# An antibody Fv at the helix-and-loop surface of YybR

The surface that this antibody Fv covers on the putative HTH-type transcriptional regulator YybR from Methanobrevibacter is built from helices and their adjoining loops. It combines exposed aromatic and aliphatic side chains with several acidic groups and a few basic ones.

Target sequence: MNNDKKAGKCPMELAMELISRKWVIQILRDMFFRKKRFNEFKDGKSNLSNKVLSNCLKEMEENGLISRNSDENNQSIDYTLTDKGKKLNKVIYELAMFTLTTDLGNDFYDDETKIELENIFKNTLINNY

Starting Fv: VH: QVQLVQSGAEVKKPGASVKVSCKASGYGLVTLHIHWVRQAPGQGLEWMGYISFSLGITKYAQNFQDRVTMTRDTSISTAYMELSRLRSDDTAVYYCARGDFLDGNFIAMDYWGQGTTVTVSS VL: DIVMSQSPSSLSASVGDRVTITCKSSQSLLRSRINKNFLAWYQQKPGKSPKLLIYWADGLESGVPDRFSGSGSGTDFTLTISSLQPEDFATYYCQQFYSLYTFGQGTKLEIK

Computed backbone of the complex, before any changes:
Amino acid sequence: MNNDKKAGKCPMELAMELISRKWVIQILRDMFFRKKRFNEFKDGKSNLSNKVLSNCLKEMEENGLISRNSDENNQSIDYTLTDKGKKLNKVIYELAMFTLTTDLGNDFYDDETKIELENIFKNTLINNY
Amino acid sequence: QVQLVQSGAEVKKPGASVKVSCKASGYGLVTLHIHWVRQAPGQGLEWMGYISFSLGITKYAQNFQDRVTMTRDTSISTAYMELSRLRSDDTAVYYCARGDFLDGNFIAMDYWGQGTTVTVSS
Amino acid sequence: DIVMSQSPSSLSASVGDRVTITCKSSQSLLRSRINKNFLAWYQQKPGKSPKLLIYWADGLESGVPDRFSGSGSGTDFTLTISSLQPEDFATYYCQQFYSLYTFGQGTKLEIK
């Protein structure tokens, strides 16, 4: 057991080393919602350049969160969650629930929309895992 | 890539109903609202309502509330707008458009169908 | 219902001109706690579907040229085209999404 690695590294710090880069959480969310192609991750992210996205995906793959898959003819490339990446499902869920169950969401969503989003996130991230 | 493809043009008589379809393709549709917006000849855009694709929850503009029904079939990724008791002033192009909460700029209508011309004449 | 009024109804301009289009709402579109105005701008070319240009009053949609900009807050909003191009000949709509959805009546931009 290496005590030097424990001294400054609570479990949160270790997780943050994998997920704290901008866009990582949003890309993980997108993959739970079945996005898998490079251009799909750019939807709704006007500040996300091709270079930044490419570097982000490469880093996520190196950290074991996602897999890059080519078909047999190398004509298409998909990005999918690994088993390790899938274990972040509840993190994504609780981030969404923070917004939907606090006053932060009140400026974006009426009560019916909050219920709709709560159900969507629960079914996608919790009930399917 | 997201695409919204609508059904073809319709000619109807006053008093009839019309049902326009809007097929969404691309990635998952779970967080989509499908809006319906119409435009009479030479006129501006008029919001009619939306349907939540995953849950089927609807909100209608007040002036359409009693004549419009919006539905969807998740198995074929298709939304529908039905307008009943048609009048000649319902002659318009009917658009579907998406709003997606997942894509961060949500509520605004970022992709539009090609439009469906509905002509109501005696 | 929130009423949206655009001005002018039509406008003629030359390529290269700076063009402004205004939009007024009957009530504030600002949610002050998050400092966001719930207003969008759309472009519609003849025979085509509308295209989103601006969201949240000043946010430029991906793929929209940077000669387009949005400004304003509360009840008064402006769409600006800094140097008009031939492809900018279209009708422009503002749209509130603060409470349900309402479009302005449109501003037709014609090239002299």

Residues are numbered sequentially along each chain, without an antibody numbering scheme. Every structure here is predicted, and every outcome comes from scoring a modelled interface, with nothing measured.

At the start, the heavy-chain loops lie over target F33, E116, L117 and I120, while light-chain CDR-L1 meets target D103, D107 and F108. Each variant is compared with the parent, the best design so far, and its swaps are carried forward only if it replaces that parent.

## The heavy-chain footprint

The first variant combines F to A at position 53 and S to A at position 54 in heavy-chain CDR-H2. F53 has no stable contact with the target, and S54 only grazes target I120. Predicted binding is essentially unchanged. A54 settles against I120, while heavy-chain V30 loses target F33. The ring at position 53 appears dispensable in this pairing.

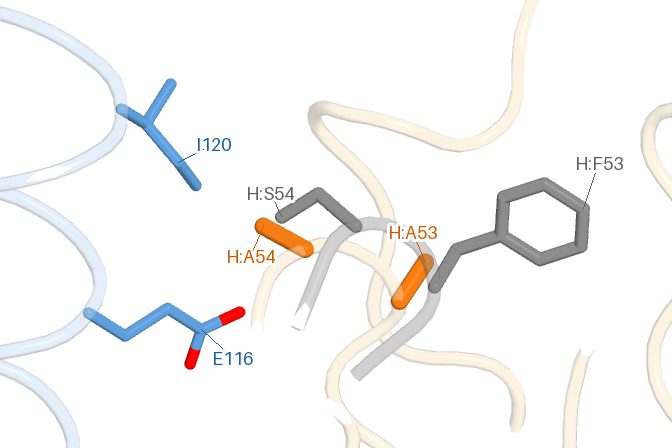
Heavy-chain F to A at position 53 and S to A at position 54 near target E116 and I120, with old side chains gray, new ones orange and target residues blue. Only one of the repeated predictions is pictured each time, with dashes for its possible hydrogen bonds; the description keeps to bonds found in a majority of the models.

The swap of K to N at heavy-chain position 59 replaces a lysine that forms a salt bridge with target D110. This variant is predicted to bind far worse. No reliable bound arrangement emerges, so its contacts cannot be read, but the short, neutral asparagine plausibly lacks the reach and charge to engage this acidic patch.

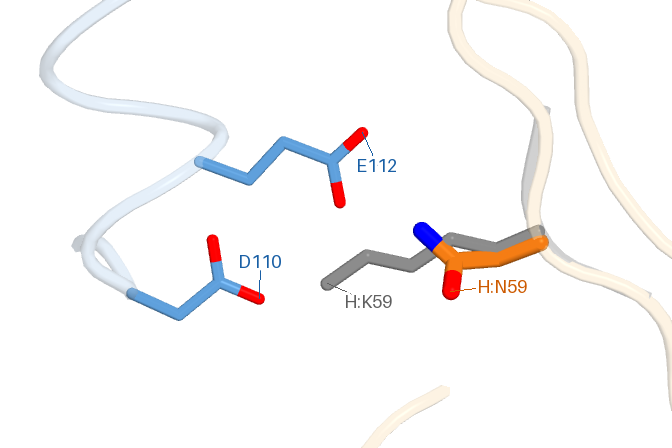
Heavy-chain K to N at position 59, laid onto the parent's pose, with target D110 and E112.

Two heavy-chain swaps come together next, V to T at position 30 and D to G at position 103. V30 rests on target F33 and I120; the aspartate pairs with target K35 but also lies against the like-charged target D43. The variant is level with the parent by the score. Both new residues make only faint contact, and heavy-chain L55 gains target N119. Relief of repulsion may offset the lost salt bridge and packing.

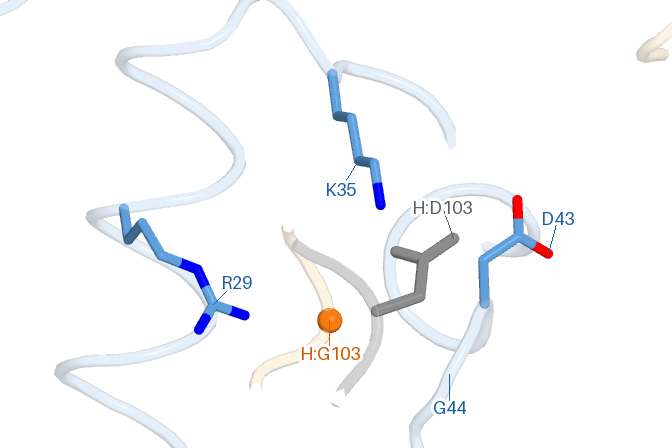
Heavy-chain D to G at position 103, with target R29, K35, D43 and G44.

Another heavy-chain pair joins S to A at position 54 with F to M at position 101. S54 brushes target I120, and F101, in CDR-H3, contacts target L117. The modelled interaction gets stronger, and both swaps enter the parent. A54 now sits against I120, while M101 spans target E116, L117 and I120. A flexible chain may follow this helix better than a rigid ring, although neither swap is tested alone.

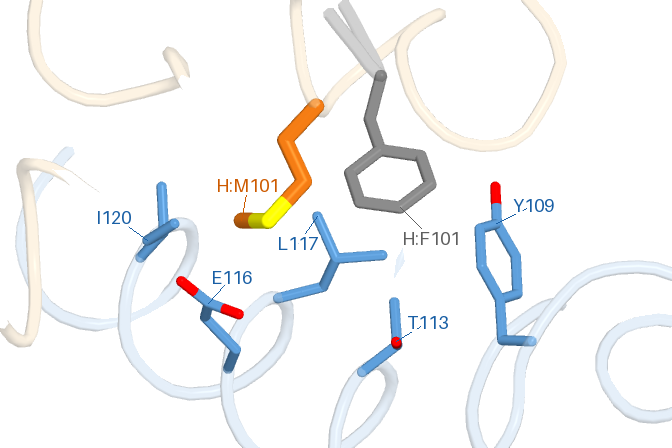
Heavy-chain F to M at position 101, with target Y109, T113, E116, L117 and I120.

Heavy-chain I57 leans on target E116, and the next swap is I to K at position 57. The variant is expected to bind about as well as the parent. The lysine forms a salt bridge with target E112 in place of the E116 contact, apparently an even trade.

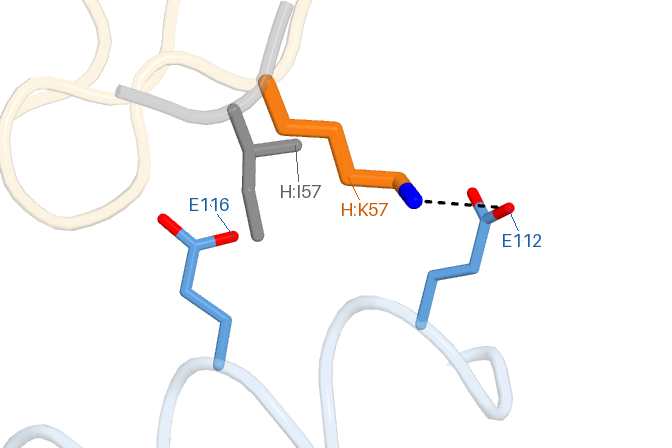
Heavy-chain I to K at position 57, with target E112 and E116.

## Around target F108 and F33

One variant couples N to D at heavy-chain position 105 with R to Y at light-chain position 31. N105 skims target F108, Y109 and T113, while R31 lies against target D107 and hydrogen-bonds to its backbone. Predicted binding holds steady. D105 contacts target G44, and Y31 bonds to the backbone of D107 and F108 while resting on F108. Several other contacts shift too, without evident net benefit.

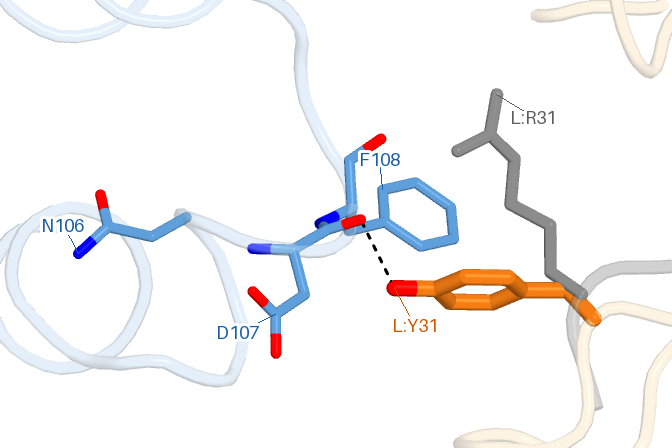
Light-chain R to Y at position 31, with target N106, D107 and F108.

The swap of I to V at light-chain position 34 shortens a side chain touching target F108. The modelled interaction stays much the same. Valine keeps that contact, light-chain F38 joins it, and the backbone of heavy-chain L102 gains a hydrogen bond to target R29. Isoleucine's extra carbon seems unnecessary.

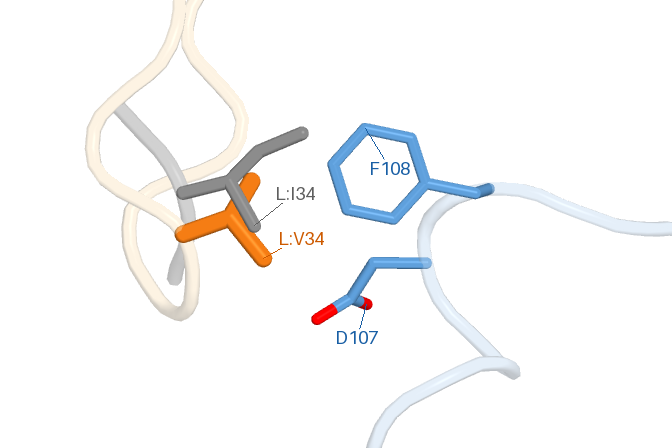
Light-chain I to V at position 34, with target D107 and F108.

In CDR-H1, G to P at heavy-chain position 28 replaces a glycine that scarcely reaches target F33. By the score, the variant is comparable to the parent. Proline lies against F33, but heavy-chain Y27 loses its contacts with target E40 and D43, which may cancel the gain.

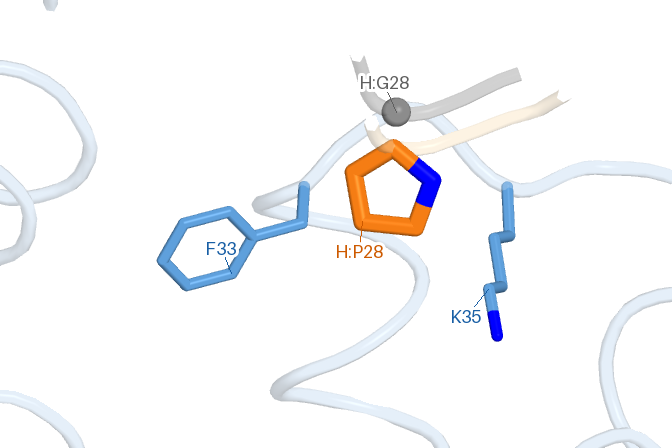
Heavy-chain G to P at position 28, with target F33 and K35.

## The CDR-H3 loop

Heavy-chain D100 has no persistent target contact. With D to W at position 100, predicted binding is far weaker. The complex cannot be placed with confidence, so contacts offer no explanation. The aspartate may support the loop's shape, or the bulky indole may distort it.

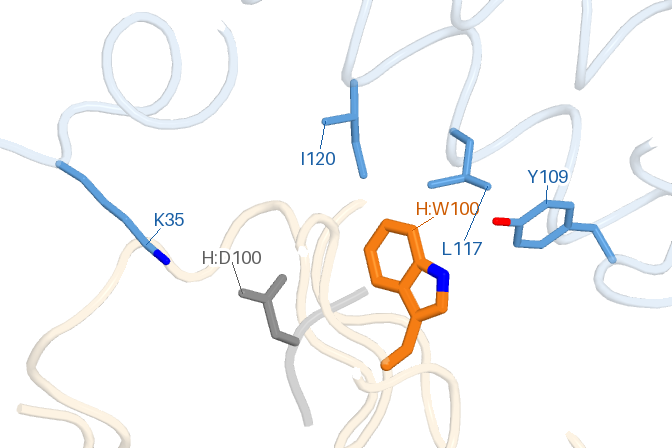
Heavy-chain D to W at position 100, with target K35, Y109, L117 and I120.

The swap of I to Y at heavy-chain position 107 also alters a residue without a stable target contact. This variant is superior by the score and becomes the parent. Tyrosine hydrogen-bonds to the backbone of target F108, heavy-chain F106 gains target T113, and light-chain R31 loses its packing against target D107. A polar group may suit this site better than a purely aliphatic one.

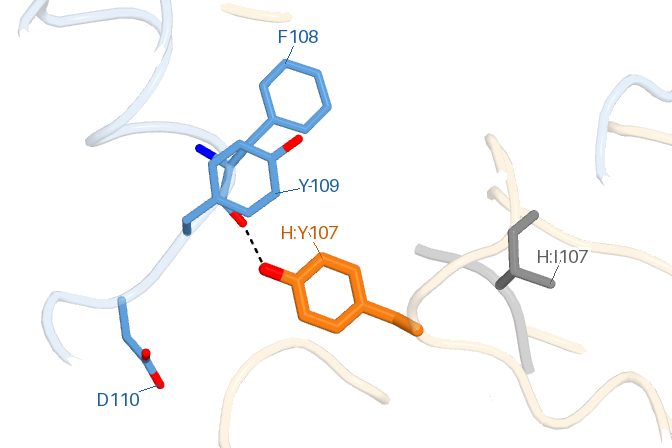
Heavy-chain I to Y at position 107, with target F108, Y109 and D110.

Heavy-chain L102 nestles among target R29, F33 and F121. The variant with L to Y at position 102 is expected to be a much weaker binder. Tyrosine hydrogen-bonds to target R29 and D30 and reaches K35, but no longer touches F121. The added polar contacts probably cannot replace leucine's fit against the hydrophobic patch.

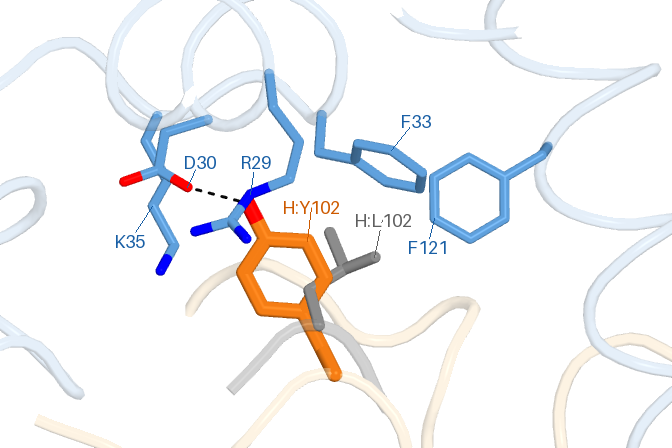
Heavy-chain L to Y at position 102, with target R29, D30, F33, K35 and F121.

The swap of G to E at heavy-chain position 104 adds a side chain where glycine only brushes target G44. Predicted binding is stronger, and the swap is carried forward. E104 lies along target G44 and K45, makes a backbone-to-backbone hydrogen bond with G44, and bonds to both the backbone and side chain of target S46. Anchoring this polar loop is the likely benefit.

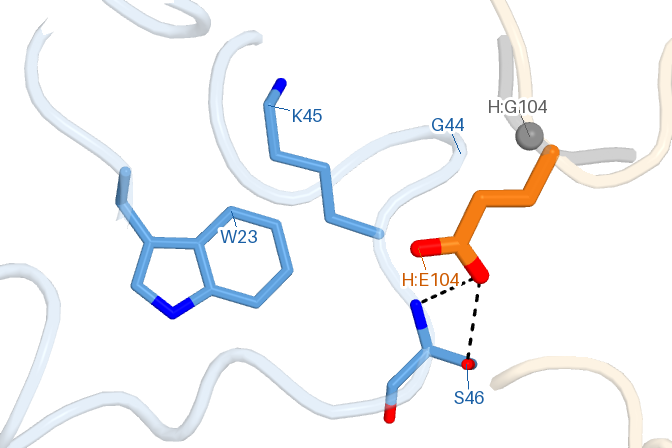
Heavy-chain G to E at position 104, with target W23, G44, K45 and S46.

On this parent, L to Y at heavy-chain position 102 recurs, with leucine still touching target R29, F33 and F121. The modelled interaction gets much weaker. Tyrosine again lacks the F121 contact, while heavy-chain M101 loses target I120 and heavy-chain E104 loses part of its hold on the target loop. The larger ring seems to unsettle its neighbours as well.

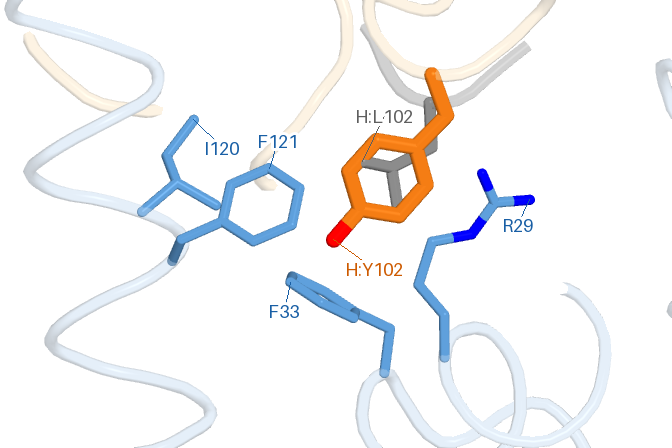
Heavy-chain L to Y at position 102, with target R29, F33, I120 and F121.

The swap of M to L at heavy-chain position 101 changes the residue spanning target E116, L117 and I120. The variant is predicted to bind about equally well. Leucine keeps E116 and L117 but not I120, suggesting that either aliphatic side chain covers enough of the helix.

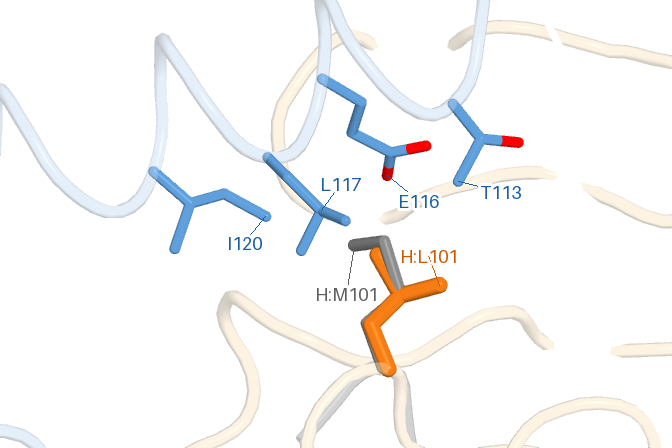
Heavy-chain M to L at position 101, with target T113, E116, L117 and I120.

## Beside target S46, E116 and F108

In the light-chain framework, Y to S at position 55 removes a ring in glancing contact with target S46. There is no appreciable change in predicted binding. Serine makes no lasting contact, and heavy-chain D103 and D110 now lie near the like-charged target D43. The ring probably contributes little.

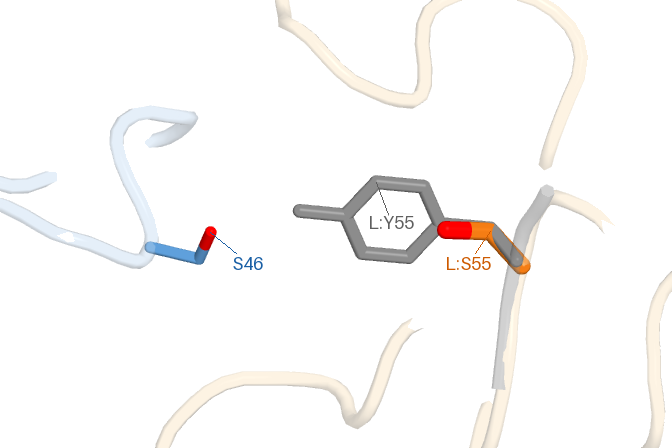
Light-chain Y to S at position 55, with target S46.

Heavy-chain S52 hydrogen-bonds to target E116. The variant with S to G at position 52 is predicted to bind better, and it becomes the parent. Glycine hardly reaches E116, while heavy-chain L55 gains target I115. The contacts do not clearly explain the result, though a smaller, more flexible residue may let CDR-H2 settle against the helix.

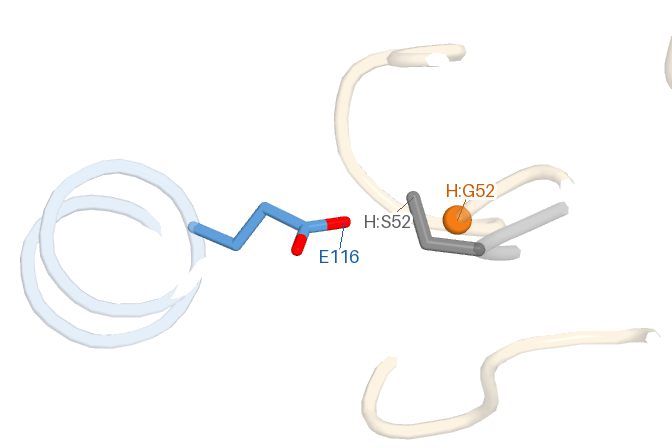
Heavy-chain S to G at position 52, with target E116.

The swap of Y to T at heavy-chain position 107 replaces the tyrosine bonded to the backbone of target F108. The modelled interaction is about as strong as before, so the parent keeps tyrosine. Threonine has no stable target contact, while light-chain R33 gains a hydrogen bond to the backbone of target D103. The F108 bond alone is therefore unlikely to explain tyrosine's advantage over isoleucine.

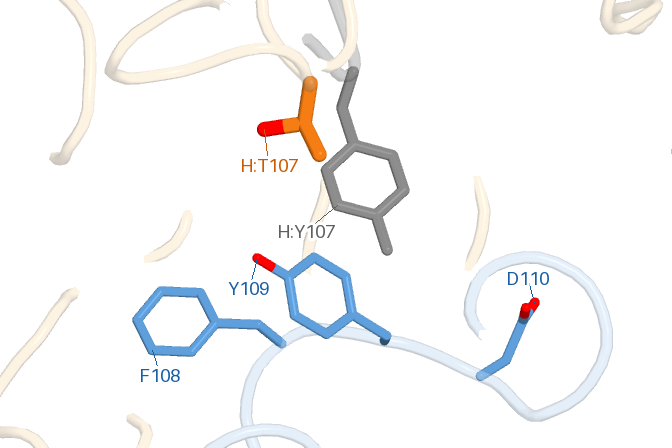
Heavy-chain Y to T at position 107, with target F108, Y109 and D110.

## The interface as a whole

The best design carries five heavy-chain swaps: S to G at position 52, S to A at position 54, F to M at position 101, G to E at position 104 and I to Y at position 107. It is predicted to bind far better than the starting Fv, and its interface is modelled with confidence.

Final Fv: VH: QVQLVQSGAEVKKPGASVKVSCKASGYGLVTLHIHWVRQAPGQGLEWMGYIGFALGITKYAQNFQDRVTMTRDTSISTAYMELSRLRSDDTAVYYCARGDMLDENFYAMDYWGQGTTVTVSS VL: DIVMSQSPSSLSASVGDRVTITCKSSQSLLRSRINKNFLAWYQQKPGKSPKLLIYWADGLESGVPDRFSGSGSGTDFTLTISSLQPEDFATYYCQQFYSLYTFGQGTKLEIK

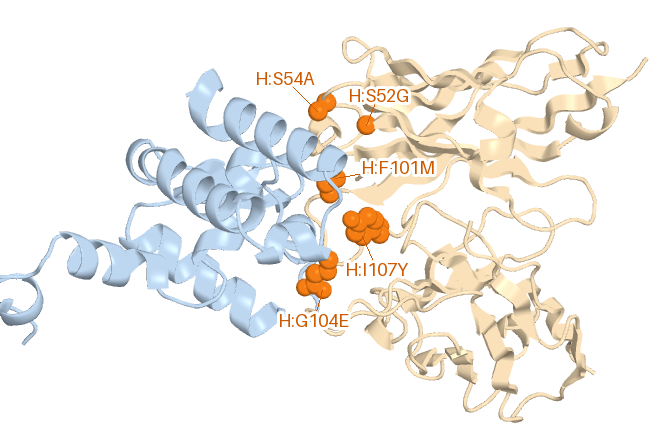
The whole final complex, with the target pale blue, the binder pale orange and side chains that differ from the start as orange spheres.

The predictions favor aliphatic side chains over the target's hydrophobic helical surface: leucine at heavy-chain position 102 against target F33 and F121, and methionine or leucine at heavy-chain position 101 against target E116 and L117. Small residues suit the adjacent heavy-chain CDR-H2, with glycine at position 52 and, less certainly, alanine at position 54 beside target I120.

Around this centre they favor polar partners. Heavy-chain K59 pairs with target D110 or, in the final model, E112, and heavy-chain E104 hydrogen-bonds to the target loop from G44 to S46. Tyrosine or threonine serves at heavy-chain position 107. Light-chain R33 pairs with target D103 and D107, while isoleucine or valine at light-chain position 34 covers target F108.

The heavy-chain swaps that the predictions argue against are asparagine in place of K59, tryptophan in place of D100 and tyrosine in place of L102. On this surface, an extra hydrogen bond or salt bridge does not by itself ensure stronger predicted binding, particularly when it costs a well-fitted hydrophobic contact.